Recognizing a helical surface of SdpR with a nanobody

A binder for this site on the bacterial transcriptional repressor SdpR has to solve two chemical problems at once. The largely helical surface presents aliphatic side chains and a tryptophan, which invite burial, right beside carboxylates, threonines and a histidine, which are costly to take out of water unless they receive a polar partner.

The target sequence is MNEVFKALSDPTRRRIIQLLGHGERTAGELAASFDMTKPSMSHHFAVLKEAGLIVSRREGQQIFYALNTTVMEDVLARIWDLFGGAESKGRSDT

The starting nanobody is QVQLQESGGGSVQAGGSLKLSCAASGRDLFLFSIGWFRQAPGQDREFVATIGLRRDTDYADSVKGRFTISRDNAKNTGYLQMNSLKPEDTAVYYCAAGPPRPSRSLSYYPYWGQGTQVTVSS

In silico complex, binder last:
């Protein structure tokens, strides 16, 4: 969980997540959405992948990225629990 | 903060089919589960179908095998395909959005559309 929040602390990585939320994208399509060098974009993909937030597949010469929906579901569910009555540590101390 | 608008309702004869749409705006629908509920005149709003972020689904027994819930995150839209319609399916159908896991409970869903009328005649 902390690794996920650290990965999402960067606005570029949050924007990558938003783009992938609408569907799978190639590395080229994502790079075209940002005015950045290829190494800078590859770094962002690596950080998101290490956190488990995205997955990749290679198809020929192209790399496709997609959201890891299992991790995204867990992250979003925990955020909802914080607002909607998530069990606190104080409640479970006894 | 997410607005939902249903469409695709109408009148059909028993045995017919309709496909309802739930278009989202204001927020990306991929953040939410989607629920469909319905309310017949003089009745409480009842659960129809739900689909989670992982596309895991659940259906009311009365519609299982006839209705199919789906989502298209690229179009920011949820769907309810309704086949083999019966007069008992006549209701206002509501789209709802909530936390990412599917749920049958009305109170689970904070965001609601305004509804679309479905009328099935014998």
């Amino acid at each position: 969980m902390n690794e996920v929040f650290k990965a999402l602390s960067d606005p570029t990585r949050r924007r990558i997540i938003q783009l992938l939320g609408h569907g799978e994208r190639t590395a080229g399509e994502l790079a075209a959405s940002f005015d950045m060098t290829k190494p800078s974009m590859s770094h962002h993909f690596a950080v998101l992948k290490e956190a488990g937030l995205i997955v990749s597949r290679r198809e020929g010469q192209q790399i496709f990225y997609a959201l890891n929906t299992t991790v995204m579901e867990d992250v979003l569910a925990r955020i909802w629990d914080l607002f909607g009555g998530a069990e606190s540590k104080g409640r479970s101390d006894t | 903060q997410v607005q939902l608008q249903e469409s695709g309702g109408g009148s059909v004869q028993a045995g017919g089919s309709l496909k309802l749409s739930c278009a989202a705006s204001g927020r990306d629908l991929f953040l939410f589960s989607i629920g469909w509920f319905r309310q017949a005149p003089g009745q409480d709003r009842e659960f129809v179908a739900t689909i989670g972020l992982r596309r895991d689904t659940d259906y009311a027994d009365s519609v299982k095998g006839r209705f199919t819930i789906s989502r298209d995150n690229a179009k920011n839209t949820g769907y309810l395909q309704m086949n083999s319609l019966k007069p008992e399916d006549t209701a206002v159908y509501y789209c709802a959005a909530g936390p990412p896991r599917p749920s049958r409970s009305l109170s689970y869903y904070p965001y609601w559309g305004q509804g679309t009328q479905v009328t099935v005649s014998s």

Residues are numbered sequentially along each chain, not by an antibody scheme. All structures and binding effects here are calculated, and only experiment could confirm them.

In the starting model, the binder's CDR1 runs from target H22 across L67 and L76 to W80, and framework residues N73 and A74 hydrogen-bond to H22 through their backbone. CDR2 covers target T69, T70 and E73, while CDR3 lies along the helix from E73 to W80. This design is the current lead until a variant improves on it. All edits are in the binder.

The first variant, L31P in CDR1, is predicted to be very harmful. L31 rests against target L76, and with proline there the nanobody can no longer be placed reliably. Proline shortens the side chain and restricts the backbone, either of which might unsettle this version of the loop.

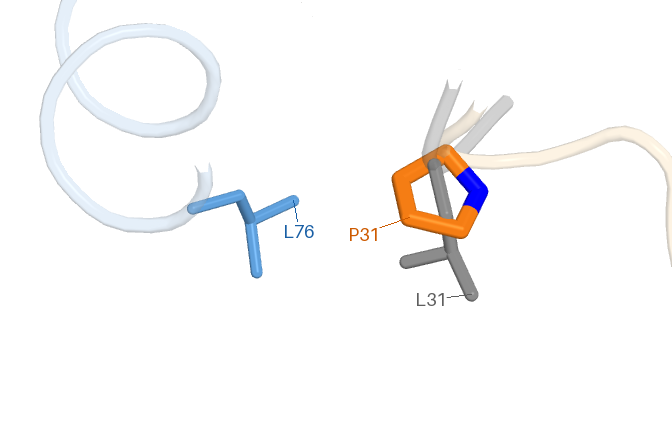
L31P near target L76, with the old side chain in gray, the new one in orange and target residues in blue, as in all the close-ups. Each close-up shows one of several predicted models, with close polar atoms joined by dashes; the text goes by what most predictions agree on, which may be fewer bonds.

R27G/F30W/R54D is predicted to be helpful and becomes the current lead. Position 27 makes no lasting contact as either residue. In CDR1, F30 lies against target Q18, G21 and L67, and the larger W30 exchanges Q18 for H22. In CDR2, R54 touches target T69, T70 and E73 and hydrogen-bonds to T70. D54 keeps these contacts and adds hydrogen bonds to T69, to the T70 backbone and, through its own backbone, to E73. A short carboxylate is a natural acceptor for threonine hydroxyls and may seat the loop more closely, since binder L53 also gains contact with target M72 and a backbone hydrogen bond to E73. The edits share the credit.

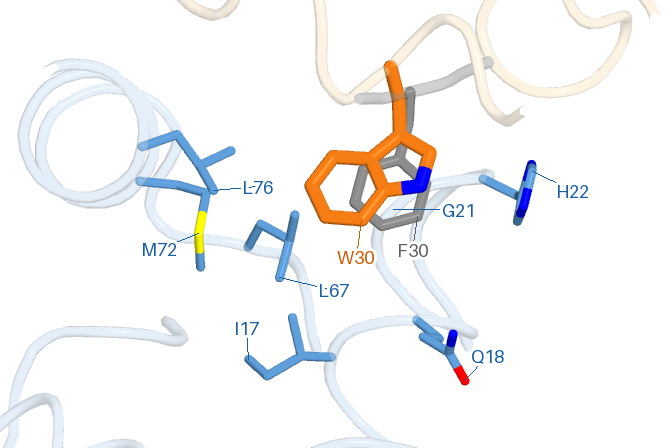
F30W among target I17, Q18, G21, H22, L67, M72 and L76.

S33G, at the end of CDR1, is predicted to be harmless, leaving the current lead in place. Neither serine nor glycine engages the target steadily. Binder W30 picks up contact with target I17, but to no evident benefit.

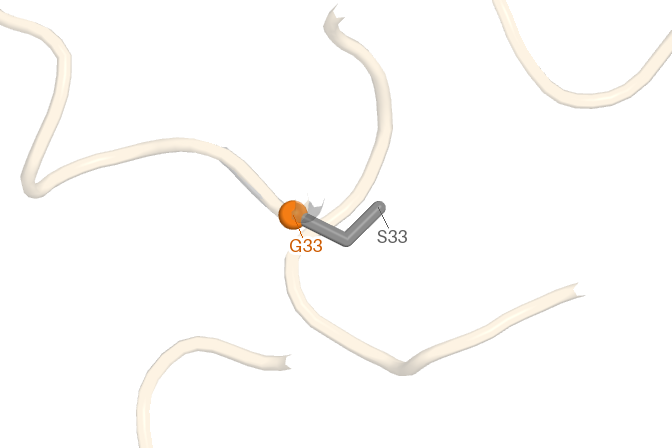
S33G, with no target residue near enough to draw.

For D56Y/R101I/P102Y, the prediction is strongly harmful. No dependable binding mode emerges, so only the old contacts can be read. Binder D56 sits near the like charge of target E73, and P102 only grazes that residue. R101 lies along target E73 and A77 and forms a salt bridge with D74. Isoleucine cannot replace that bridge, a plausible cause, although the two new tyrosines may also crowd the interface.

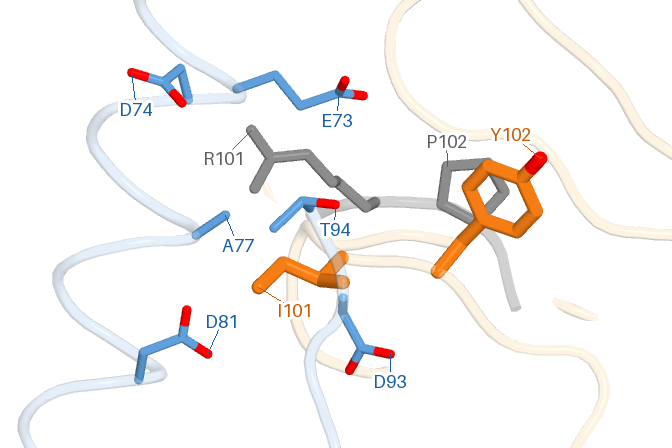
R101I and P102Y superimposed on the earlier design's pose, near target E73, D74, A77 and D81.

G52T/P100W/R101N is predicted to be severely harmful, again with no credible placement. Binder G52 just brushes target E73, whereas P100 nestles among E73, L76, A77 and W80. The variant adds bulk at both positions and removes the charge that R101 offers target D74. Any of these could be responsible.

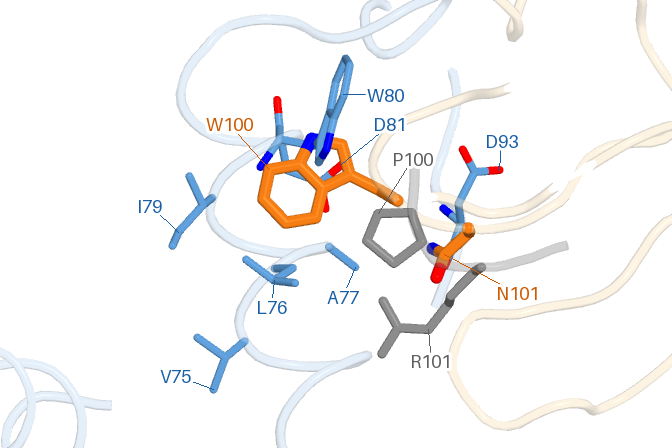
P100W and R101N superimposed on the earlier design's pose, near target L76, A77, W80 and D81.

The combination W30F/P100G/P110Y is predicted to be very harmful, and its orientation on the target is uncertain. It alters the binder's nonpolar contacts at W30, against target G21, H22 and L67, at P100, on the helix, and at P110, against W80. Phenylalanine at 30 supports a complex in the starting design, so suspicion falls more on CDR3, where glycine gives up both the surface and the stiffness of the proline ring.

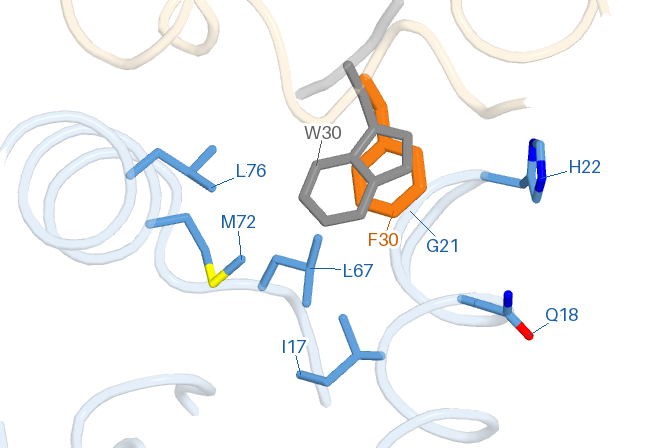
W30F among target I17, Q18, G21, H22, L67, M72 and L76.

R101K/S105K/P110Y, all in CDR3, is predicted to be harmful. K101 preserves the arginine's contacts with target E73 and A77 and its salt bridge to D74. Y110 stays against target W80 and adds hydrogen bonds to the backbone of G85 and A86. Against this, K105 loses the serine's faint contact with target R91, and binder L31 leaves L76, though W30 gains I17. These contacts do not clearly explain the decline. The complex does persist with Y110, which makes P100G the likelier culprit in the preceding variant.

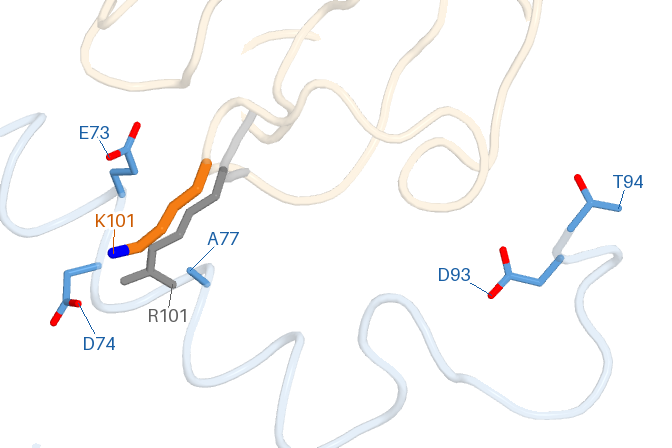
R101K near target E73, D74 and A77.

On its own, P100W is predicted to be highly harmful. The small ring that fits among target E73, L76, A77 and W80 becomes a large indole, and the model no longer settles on a complex. The space probably suits a compact residue, and the loop may also depend on proline's fixed backbone. This edit alone could account for the result of G52T/P100W/R101N.

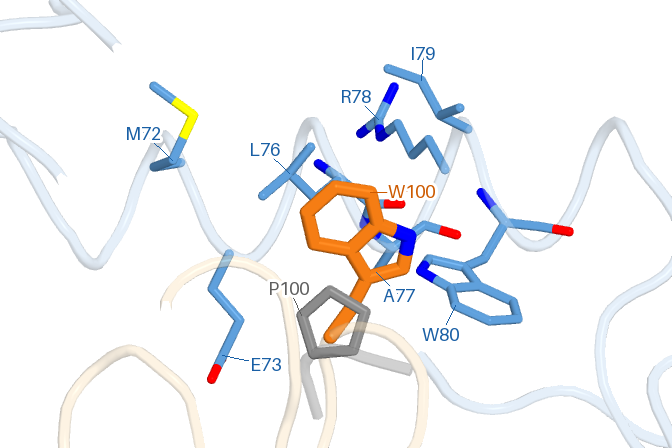
P100W superimposed on the earlier design's pose, near target E73, L76, A77 and W80.

D28N in CDR1 is predicted to be harmful. Binder D28 both touches target H22 and hydrogen-bonds to it, while N28 keeps only the touch. Because the two side chains are almost the same size, the loss points to the carboxylate as the better partner for the imidazole.

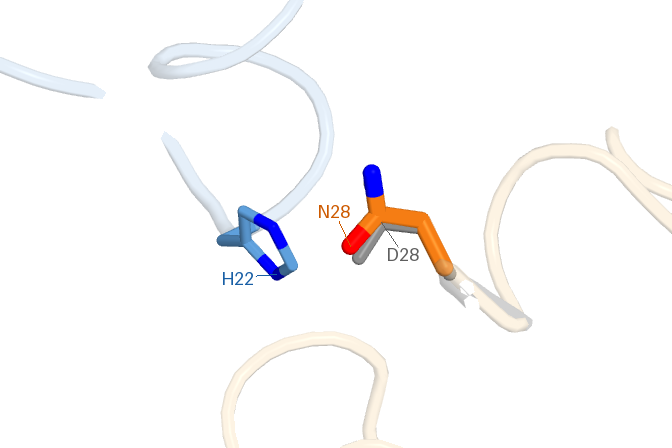
D28N beside target H22.

The prediction for D56Q/P99E/Y111N is harmful. Q56 replaces an unfavorable charge pairing with a hydrogen bond to target E73, which looks useful in isolation. However, E99, while still touching target W80 as the proline does, brings a negative charge near D81, and N111 gives up the tyrosine's slight contact with W80. CDR2 also loosens: binder L53 loses target T69 and M72, and D54 loses its bond to the T70 backbone. The new repulsion and this loosening may outweigh the gain at 56.

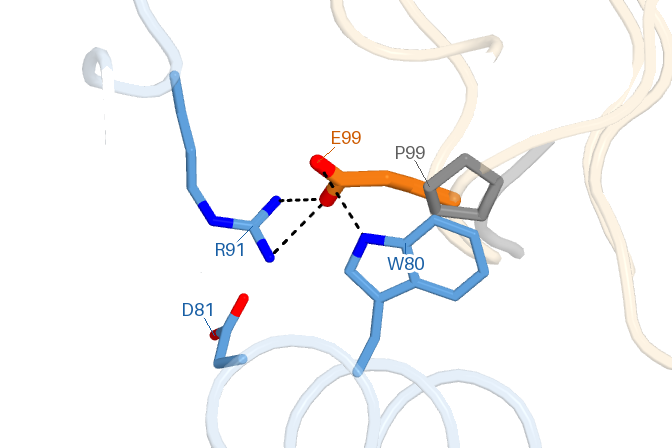
P99E near target W80, D81 and R91.

L31P, now made in the R27G/F30W/R54D background, is predicted to be helpful and becomes the current lead. P31 scarcely reaches target L76, but neighboring W30 now contacts both L76 and I17. There are apparent costs, as binder P100 loses target W80 and D54 comes near the like charge of E73. The contrast with the first variant shows how much an edit depends on its surroundings. Perhaps tryptophan can cover the surface that leucine vacates where phenylalanine cannot, though G27 or D54 could also matter.

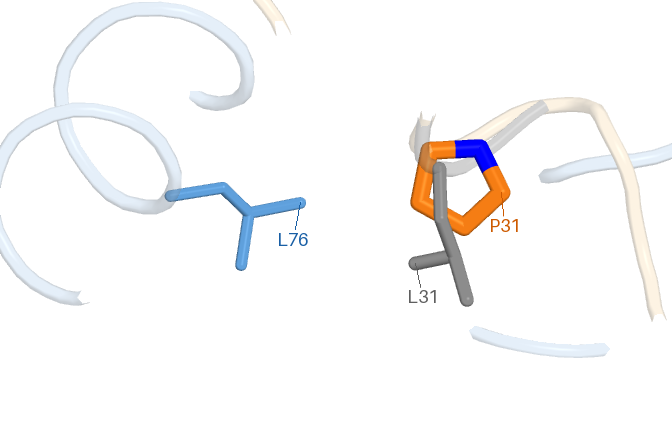
L31P beside target L76, in the design carrying W30.

G52S/D56R/P110F is predicted to be helpful and takes over as the current lead. In CDR2, S52 forms a hydrogen bond to target E73, which glycine only skims, and R56 turns charge repulsion into a salt bridge with the same residue. The clash of charges between binder D54 and E73 also disappears. In CDR3, P110 has by now drifted off the target, whereas F110 lies against W80, and P100 regains W80 too. Binder W30 does lose target L76. Donors for a carboxylate and an aromatic ring for an indole are both sensible matches, but this variant cannot separate their contributions.

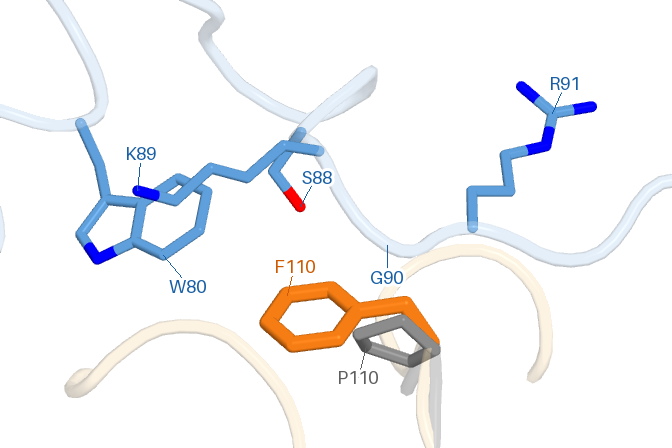
P110F near target W80 and residues S88 to R91.

D54E/P100R/F110S is predicted to be very harmful, and no convincing complex results. Glutamate lengthens the binder side chain that hydrogen-bonds to target T69 and T70, arginine puts a long charged group in the snug site of P100, and serine removes the ring facing W80. The change at 100 agrees with earlier results there, but is not isolated.

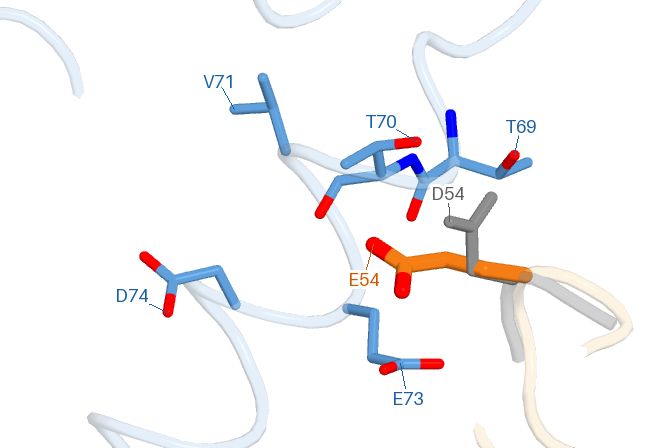
D54E superimposed on the earlier design's pose, near target T69, T70, E73 and D74.

The single edit D28F is predicted to be strongly harmful. Phenylalanine still touches target H22 but cannot supply the aspartate's hydrogen bond. Farther away, binder L53 loses target M72 and P100 loses W80, suggesting that the whole nanobody shifts. As with asparagine, mere contact with the histidine seems insufficient.

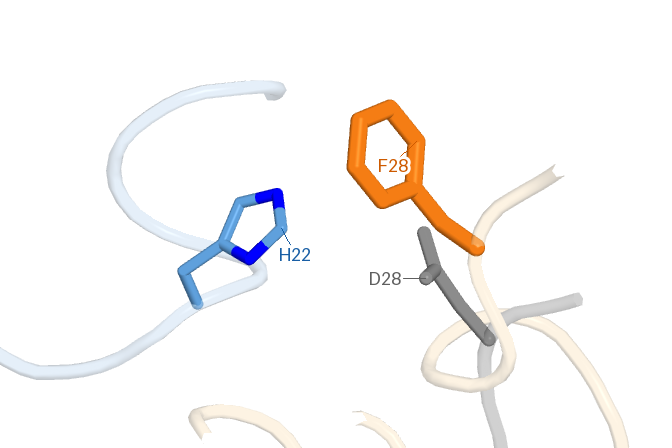
D28F beside target H22.

D28E/P31E/S107Q is predicted to be severely harmful and leaves the binding mode unresolved. E28 retains the charge facing target H22 but has a longer reach, and E31 introduces a carboxylate where proline borders the nonpolar L76. Binder S107 has no stable contact to lose. The CDR1 edits are therefore the likelier causes, though neither can be singled out.

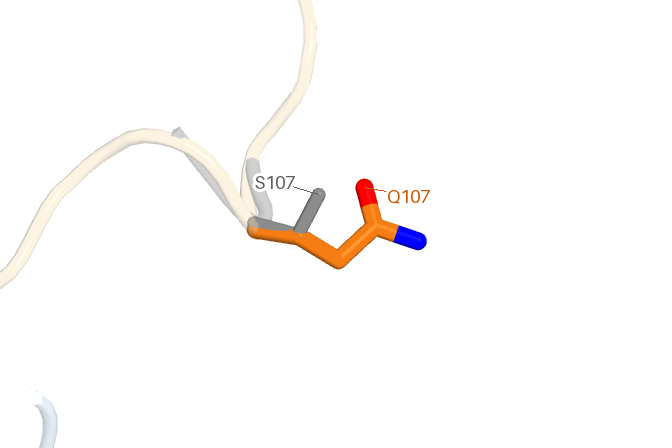
S107Q superimposed on the earlier design's pose, with no target residue near enough to draw.

R101W is predicted to be very harmful. In the current lead, R101 lies along target E73 and A77 and forms salt bridges with both D74 and D81. With tryptophan, no trustworthy complex is found. A flexible cation appears to matter on this acidic face: lysine preserves a complex, whereas the variants with isoleucine, asparagine or tryptophan do not.

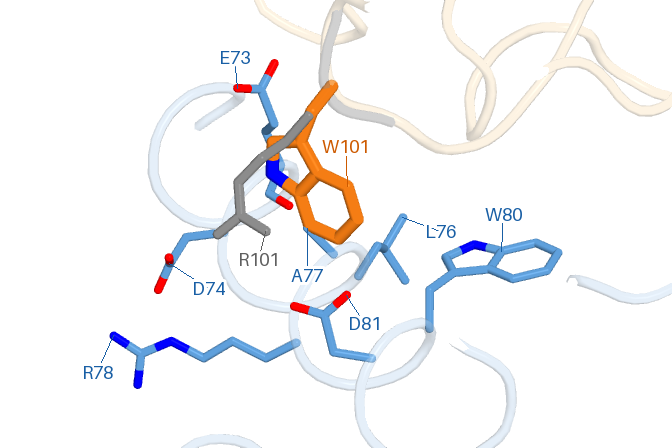
R101W superimposed on the earlier design's pose, near target E73, D74, A77 and D81.

S52A, which removes only a hydroxyl, is predicted to be highly harmful. The hydrogen bond to target E73 goes, leaving a marginal contact. Binder L53 loses target T69 and its backbone bond to E73, W30 loses M72, and D54 again feels the charge of E73. Earlier leads manage with glycine here, but in this setting the hydroxyl seems to hold CDR2 in register, which a methyl group cannot do.

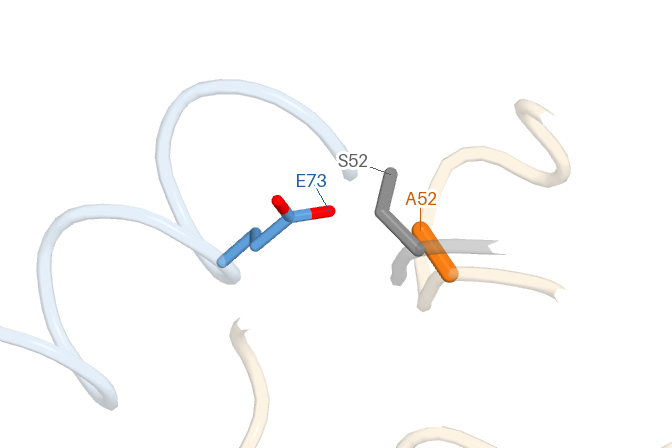
S52A beside target E73.

P31F/D54H/F110T is predicted to be very harmful. F31, despite its size, reaches target L76 no better than proline. H54 keeps most of the aspartate's interactions with target T69, T70 and E73, but not the hydrogen bond to the T70 backbone. T110 loses the phenylalanine's contact with target W80. These losses may add up, and the bulk at 31 could also disturb CDR1.

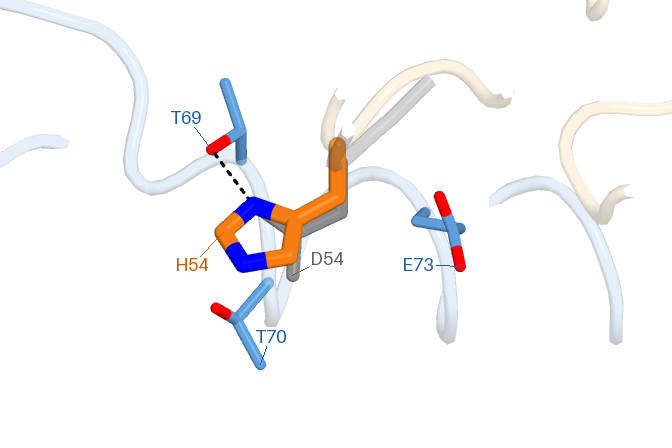
D54H near target T69, T70 and E73.

The best design overall carries R27G/F30W/L31P/G52S/R54D/D56R/P110F. It is predicted to be a large improvement on the start, and its interface is modelled with confidence.

Its sequence is QVQLQESGGGSVQAGGSLKLSCAASGGDLWPFSIGWFRQAPGQDREFVATISLDRRTDYADSVKGRFTISRDNAKNTGYLQMNSLKPEDTAVYYCAAGPPRPSRSLSYYFYWGQGTQVTVSS

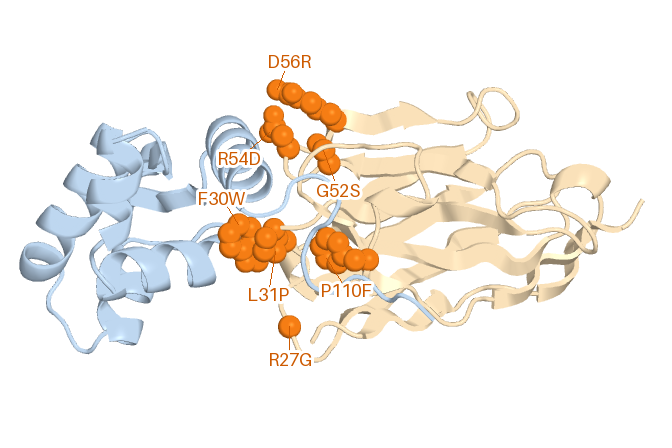
The final complex, with the target in pale blue, the binder in pale orange and side chains that differ from the start as orange spheres.

The predictions favor a binder that answers each polar group of this target specifically. Target H22 is best met by aspartate at binder position 28, and T69 and T70 by aspartate at 54, although the latter is never tested alone. The acidic helix face calls for donors and cations: serine at 52 and arginine at 56 for E73, and arginine at 101 for D74 and D81.

For the nonpolar surface, the predictions favor tryptophan at binder position 30 against target I17, G21, H22, L67 and M72, with proline at 31 once the accompanying edits are present. Leucine at 53 covers target M72, proline at 100 fits against the helix, and proline at 99 and phenylalanine at 110 flank W80. The clearest things to avoid are bulk at 100, an uncharged residue at 101, and loss of the hydrogen bonds from 28 or 52. A new negative charge near target D81 is also suspect.